Scientist: The target is a DUF6916 domain-containing protein from Hahella: MFTHDQFQSNQDKTFYATYDSSQPPLELTLVEVSDKKELGGGFESFSVIFKAGKDKGLMPQQTCAVKNDNCGAHDIFIVPVAEKDDCYLYESVFSYKVGN

The starting minibinder is: SSKELYEELKKAVKLLMIAISLLAKSKEDREEGEKILSEAISVVQSYSRNGSVSEEELEKAIRKIKDYIKRLVQ

Here is the predicted structure of the unmutated complex.
């Protein structure tokens, strides 16, 4: 699983989403990493926002392989949350128990 | 206002994503949550694209998310 530190260290870097094997990976730019938020019961959450151009269309919400040269590849649930004039924004939320 | 409801819906969407991750215990609960999420995201993107979403549509999406989360925690 990607860690908060891995995302923080790779702000503004490119991640690659492979969700359609007939197409090259979608290039995602990591544009925001939230602070960690305590949820209670020893659980934490943080979220990240990616940006992608519109030229390949909207990636629908799904779990898919996302890779970065520094962080490796992991399956993450990723959701389109906004459309801007020249890009889409996607969000992934990470929730986990602290100390495990 | 529509803008306030839009911001509330975005917060509810994030809470739904957390709830699906931590609280959806069955395949049925996960599938229901993902469907509600997909519908809510459609509303969010329609508003973001051109603001052509009524307050009623925004409120309905928020209520559906809140009702789902309430059922999971009971």
């Amino acid at each position: 699983m990607f860690t908060h530190d891995q995302f923080q260290s790779n702000q503004d870097k490119t991640f690659y989403a492979t969700y359609d094997s007939s197409q090259p990976p979608l290039e995602l730019t990591l544009v925001e990493v939230s602070d960690k938020k305590e949820l209670g019961g020893g659980f934490e959450s943080f979220s990240v926002i990616f940006k992608a151009g519109k030229d390949k269309g909207l990636m629908p919400q799904q779990t898919c392989a996302v890779k970065n040269d520094n962080c490796g590849a992991h399956d993450i649930f990723i959701v389109p949350v906004a459309e801007k004039d020249d890009c889409y924004l996607y969000e992934s939320v990470f929730s986990y128990k602290v100390g495990n | 206002s529509s803008k306030e409801l839009y911001e509330e819906l975005k917060k509810a969407v994030k809470l739904l994503m957390i709830a699906i991750s931590l609280l959806a215990k069955s395949k049925e609960d996960r599938e229901e949550g993902e469907k509600i999420l997909s519908e809510a995201i459609s509303v969010v993107q329609s508003y973001s694209r051109n603001g052509s979403v009524s307050e009623e549509e925004l409120e309905k999406a928020i209520r559906k998310i809140k009702d789902y989360i309430k059922r999971l925690v009971q």

Colleague: All structures and effects of edits here are computed predictions, not measurements.

Scientist: With that binder as the baseline, is the R49N variant a predicted gain, loss, or neutral for binding?

Colleague: A loss. Binder R49, on helix 2, forms a salt bridge with target E83. Asparagine is shorter and uncharged, so it probably forfeits that attraction, though the variant's placement is uncertain.

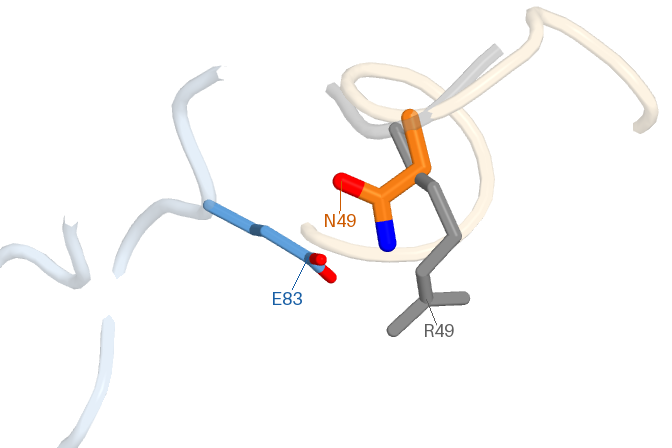
R49N overlaid on the baseline pose near target E83, with the old side chain gray, the new one orange and target residues blue. Here and below, any dashes link polar atoms that lie close in one sampled model; the text counts only contacts that most of the models share.

Scientist: What does L37S+S38T do to predicted affinity?

Colleague: Lowers it sharply, leaving no reliable pose. Binder L37 rests against target Q61 and F77, while S38 only grazes Q61. Losing leucine's hydrophobic bulk is the likelier cause, but the edits aren't separated.

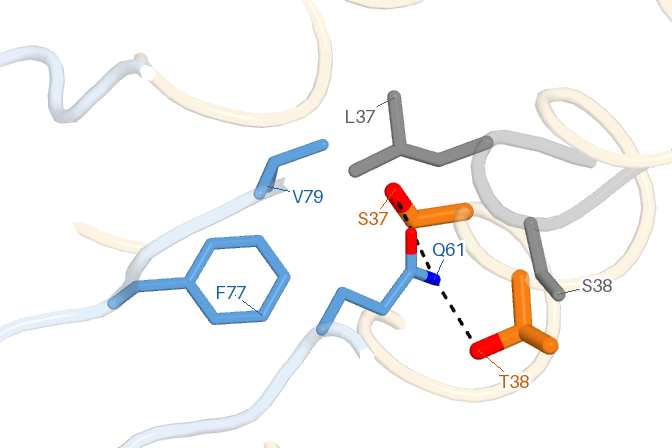
L37S+S38T with target Q61, F77 and V79.

Scientist: Would K14N+M17N help or hurt the modelled interaction?

Colleague: Hurt, badly. On binder helix 1, K14 hydrogen-bonds to target S47 and pairs with E91's charge, while M17 covers target V79 and V93. The variant can't be placed confidently; presumably two asparagines supply neither the charge nor the nonpolar reach.

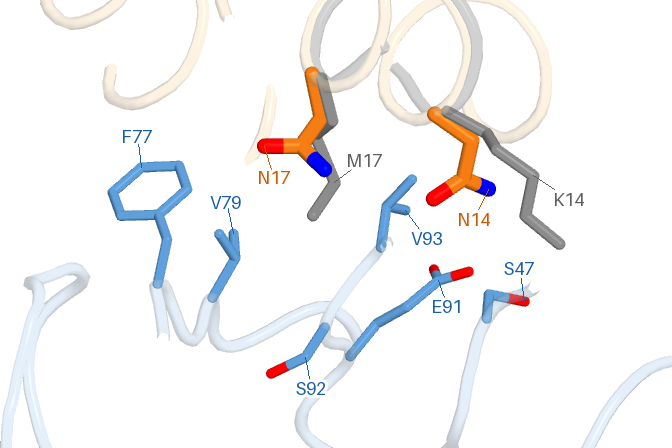
K14N+M17N overlaid on the baseline pose, with target S47, V79, E91 and V93.

Scientist: How would you label M17V+I41M for predicted binding: gain, loss, or neutral?

Colleague: A large loss, with no dependable pose. Binder I41 sits on target V79, P80 and V81, sharing V79 with binder M17. Both replacements are hydrophobic, which suggests that shape matters here, though either edit could be responsible.

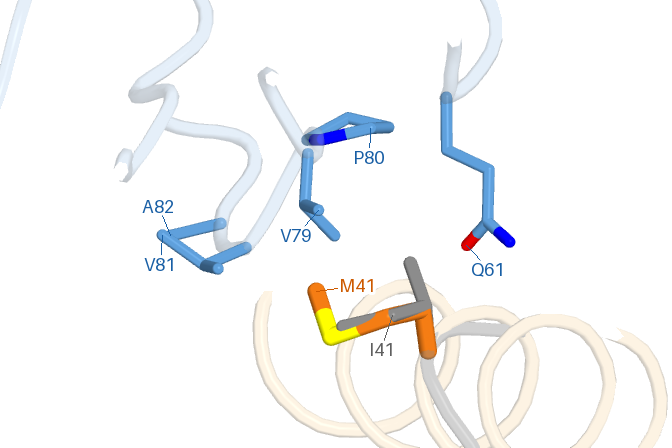
I41M overlaid on the baseline pose, with target V79, P80 and V81.

Scientist: What does I18V do to the expected affinity?

Colleague: Nothing meaningful. Binder I18 skims target L39, S45, V93 and S95, and the smaller valine settles against L39. So lightly engaged a position can apparently spare a carbon. The baseline keeps I18.

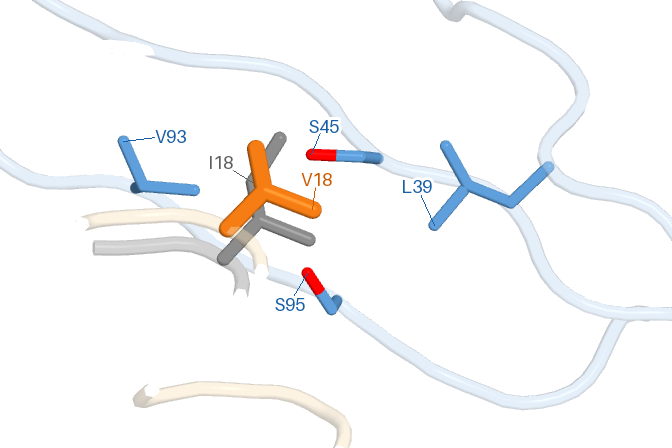
I18V with target L39, S45, V93 and S95.

Scientist: Would L37Q+R49N help or hurt the predicted interaction?

Colleague: Hurt, greatly, and the pose becomes uncertain. R49N alone costs less, so placing polar glutamine where binder L37 met target Q61 and F77 probably adds to the harm.

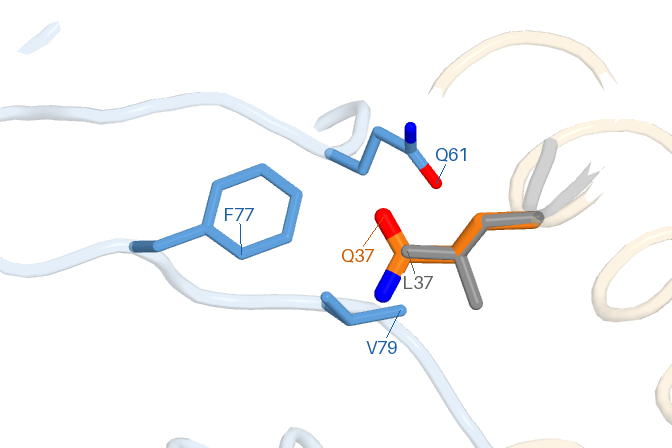
L37Q overlaid on the baseline pose, with target Q61, F77 and V79.

Scientist: Is L22I+S48D a computed gain, loss, or neutral for binding?

Colleague: A large gain, and it becomes the baseline. Binder L22 touches target F43 and S95; isoleucine keeps F43. Binder D48 retains serine's hydrogen bond to the backbone of target E83 and also packs against that residue. The closer fit may contribute, but neither edit can take the credit alone.

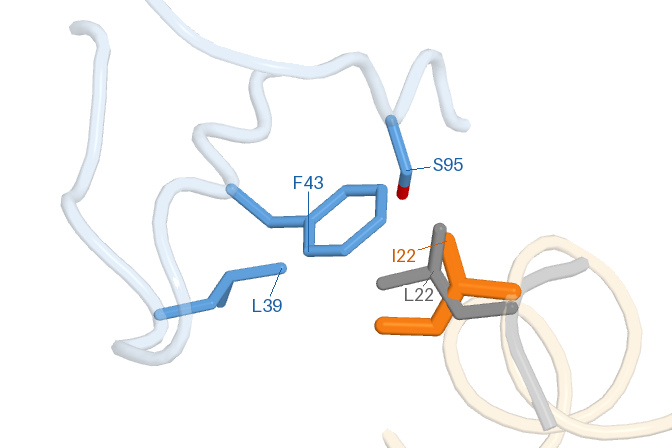
L22I with target L39, F43 and S95.

Scientist: What does L37A do to modelled affinity?

Colleague: Lowers it steeply, and no trustworthy pose emerges. In this baseline, binder L37 lies against target Q61, F77 and V79. Alanine suits a helix well, so the likely problem is that its methyl group can't cover this largely nonpolar patch.

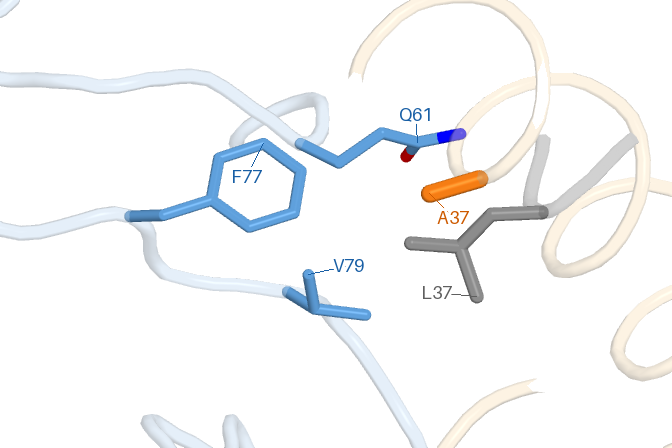
L37A with target Q61, F77 and V79.

Scientist: Would I22W+L37M be expected to help or hurt?

Colleague: Hurt, severely. Tryptophan may be too bulky where binder I22 meets target F43, and flexible methionine may fit target F77 and V79 less well than leucine. With paired edits and an unresolved pose, the cause stays open.

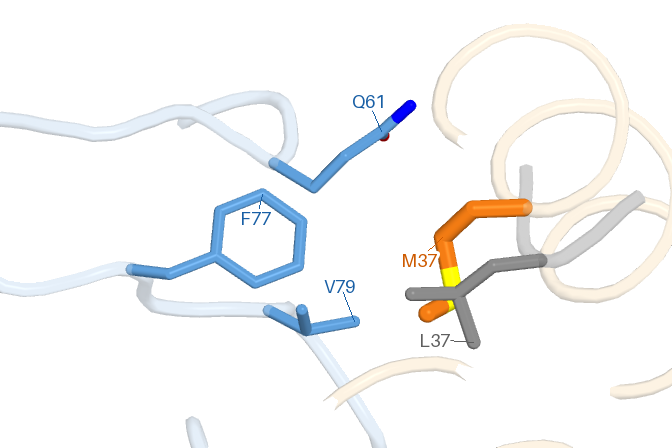
L37M with target Q61, F77 and V79.

Scientist: Label S21Q for predicted binding: gain, loss, or neutral.

Colleague: Gain, and it joins the baseline. Binder S21 hardly reaches target S95. Glutamine packs against target V93 and S95 and hydrogen-bonds to both backbones, as well as to the S95 side chain. Its extra length seems to bring an amide, both donor and acceptor, within reach of that strand.

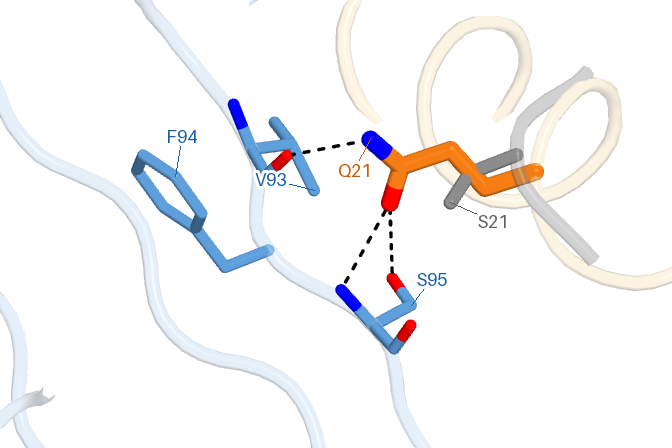
S21Q with target V93, F94 and S95.

Scientist: What does Q21M+V44E do to computed affinity?

Colleague: Lowers it greatly. Methionine lies against target F94 and S95 but loses glutamine's hydrogen bonds. Binder position 44 only brushes target V81 either way. Elsewhere, binder E34 loses its contact with target F77, and binder S38 its backbone hydrogen bond with target Q61. The missing bonds could explain the drop, but the added charge may also matter.

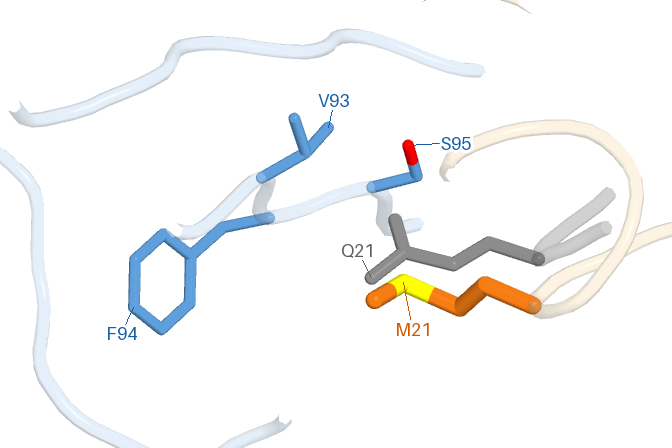
Q21M with target V93, F94 and S95.

Scientist: Would Q45L help or hurt the modelled interaction?

Colleague: Help, so this variant becomes the baseline. Binder Q45, on helix 2, makes only glancing contact with target L58 and P80. Leucine nestles against target L58 and A82, whose nonpolar side chains probably suit it better than an amide.

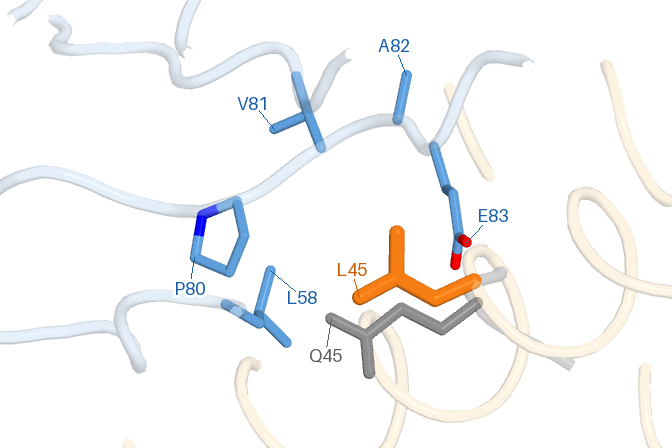
Q45L with target L58, P80 and A82.

Scientist: Is I22N+S38T a predicted gain, loss, or neutral?

Colleague: A loss. Binder I22, now against target F43 and S95, trades that packing for a hydrogen bond to S95. Binder T38 keeps the backbone hydrogen bond with target Q61 and adds another bond to it. The new bonds may not repay the lost packing, though threonine could carry its own cost.

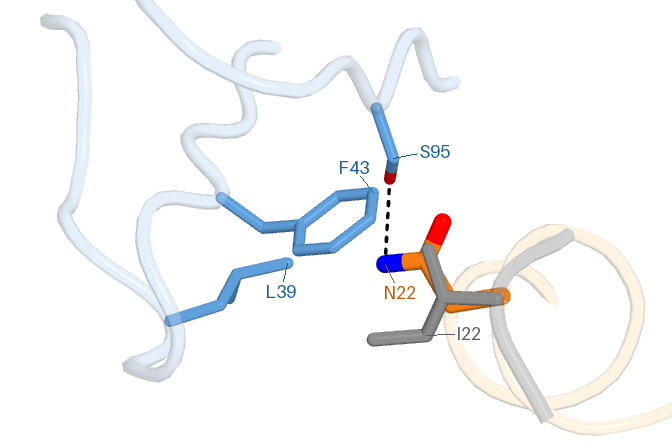
I22N with target L39, F43 and S95.

Scientist: What does I41V do to predicted affinity?

Colleague: It holds steady, and the baseline stays. Binder I41 spans target V79, P80 and V81, whereas valine keeps only P80. The contacts don't explain why that costs so little.

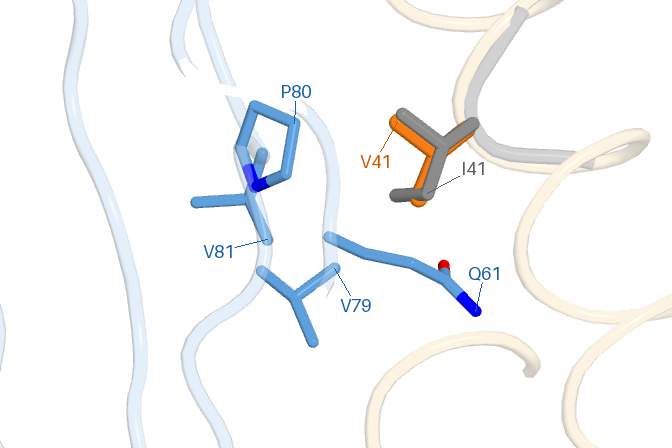
I41V with target V79, P80 and V81.

Scientist: Would I41F help or hurt the computed interaction?

Colleague: Hurt, a great deal. Phenylalanine meets target V79, P80 and V81 just as isoleucine does, so the contacts alone give no reason. Since valine is tolerated, I infer that the site accepts a smaller branched side chain more readily than a rigid ring.

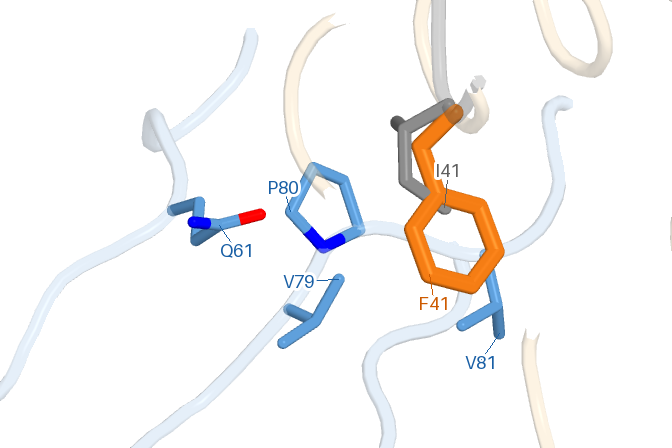
I41F with target V79, P80 and V81.

Scientist: How would you label I22T for expected binding: gain, loss, or neutral?

Colleague: Neutral, so I22 stays. Isoleucine's packing on target F43 and S95 gives way to faint contact with those two and L39. Close packing here therefore seems dispensable. Threonine shares isoleucine's branching next to the backbone, which may be what counts.

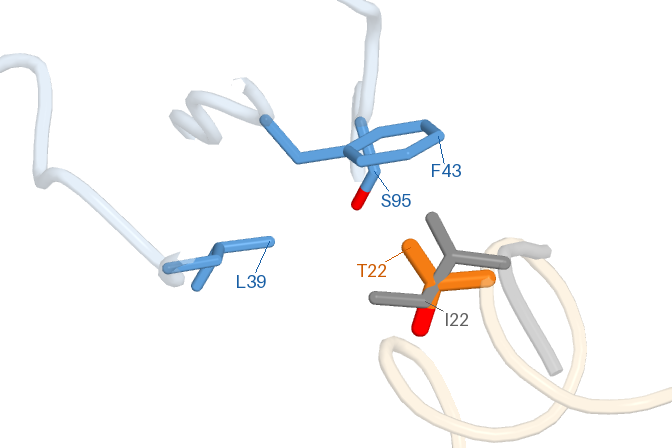
I22T with target L39, F43 and S95.

Scientist: What does S38N+R49K do to modelled affinity?

Colleague: Nothing appreciable, and neither edit is kept. Binder N38 preserves the backbone hydrogen bond with target Q61 and adds packing there. Binder K49 scarcely reaches target E83, losing the salt bridge, and binder K14 comes off target V93. The changes may offset each other, or lysine's charge may retain an attraction that N49 lacks.

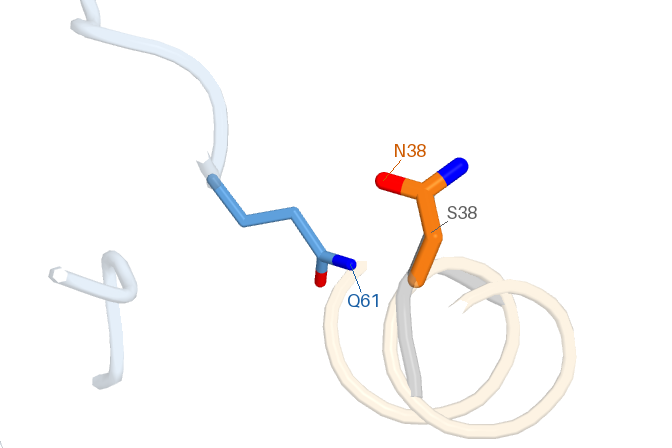
S38N with target Q61.

Scientist: Would E34R help or hurt the predicted interaction?

Colleague: Neither, really, so E34 remains. Both binder residues make a backbone hydrogen bond with target Q61 and lean on target F77. Neither contact requires a particular charge, which probably explains why reversing it is tolerated.

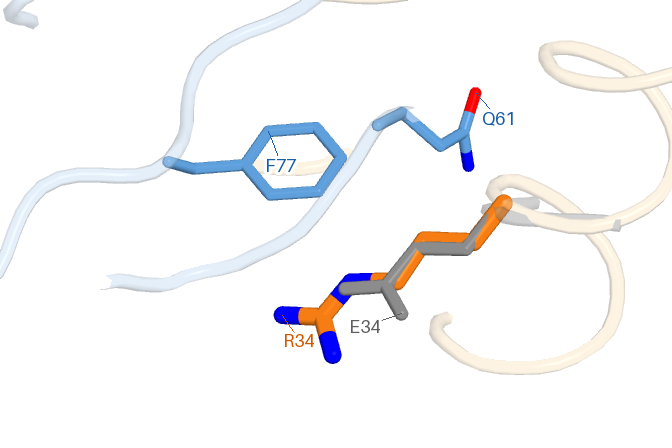
E34R with target Q61 and F77.

Scientist: Which variant ranks best overall?

Colleague: The one carrying S21Q+L22I+Q45L+S48D, which has a confidently modelled interface and is predicted to bind far better than the start: SSKELYEELKKAVKLLMIAIQILAKSKEDREEGEKILSEAISVVLSYDRNGSVSEEELEKAIRKIKDYIKRLVQ

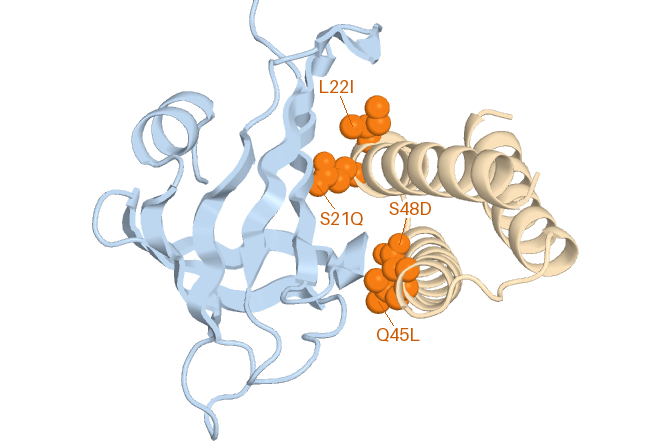
The final complex, with the target pale blue, the binder pale orange and the side chains of S21Q+L22I+Q45L+S48D as orange spheres.

Scientist: So what does this target want from a binder?

Colleague: The predictions favor aliphatic side chains along binder helix 2: leucine at 37 against target F77 and V79, isoleucine or valine at 41 over target P80, and leucine at 45 against target L58 and A82. Near target E83, they favor binder D48, judged only together with I22, and a positive charge at 49.

On helix 1, they favor glutamine at 21, hydrogen-bonding to the target strand at V93 and S95, and isoleucine or threonine at 22 near target F43. Binder K14, paired with target E91, and binder M17, over target V79 and V93, look worth keeping, although neither is edited alone. Binder positions 18 and 34 tolerate the edits tried.

The predictions argue against a small or polar residue at binder position 37, phenylalanine at 41 and asparagine at 49. Replacing Q21's amide also looks risky, though that evidence comes from a paired edit.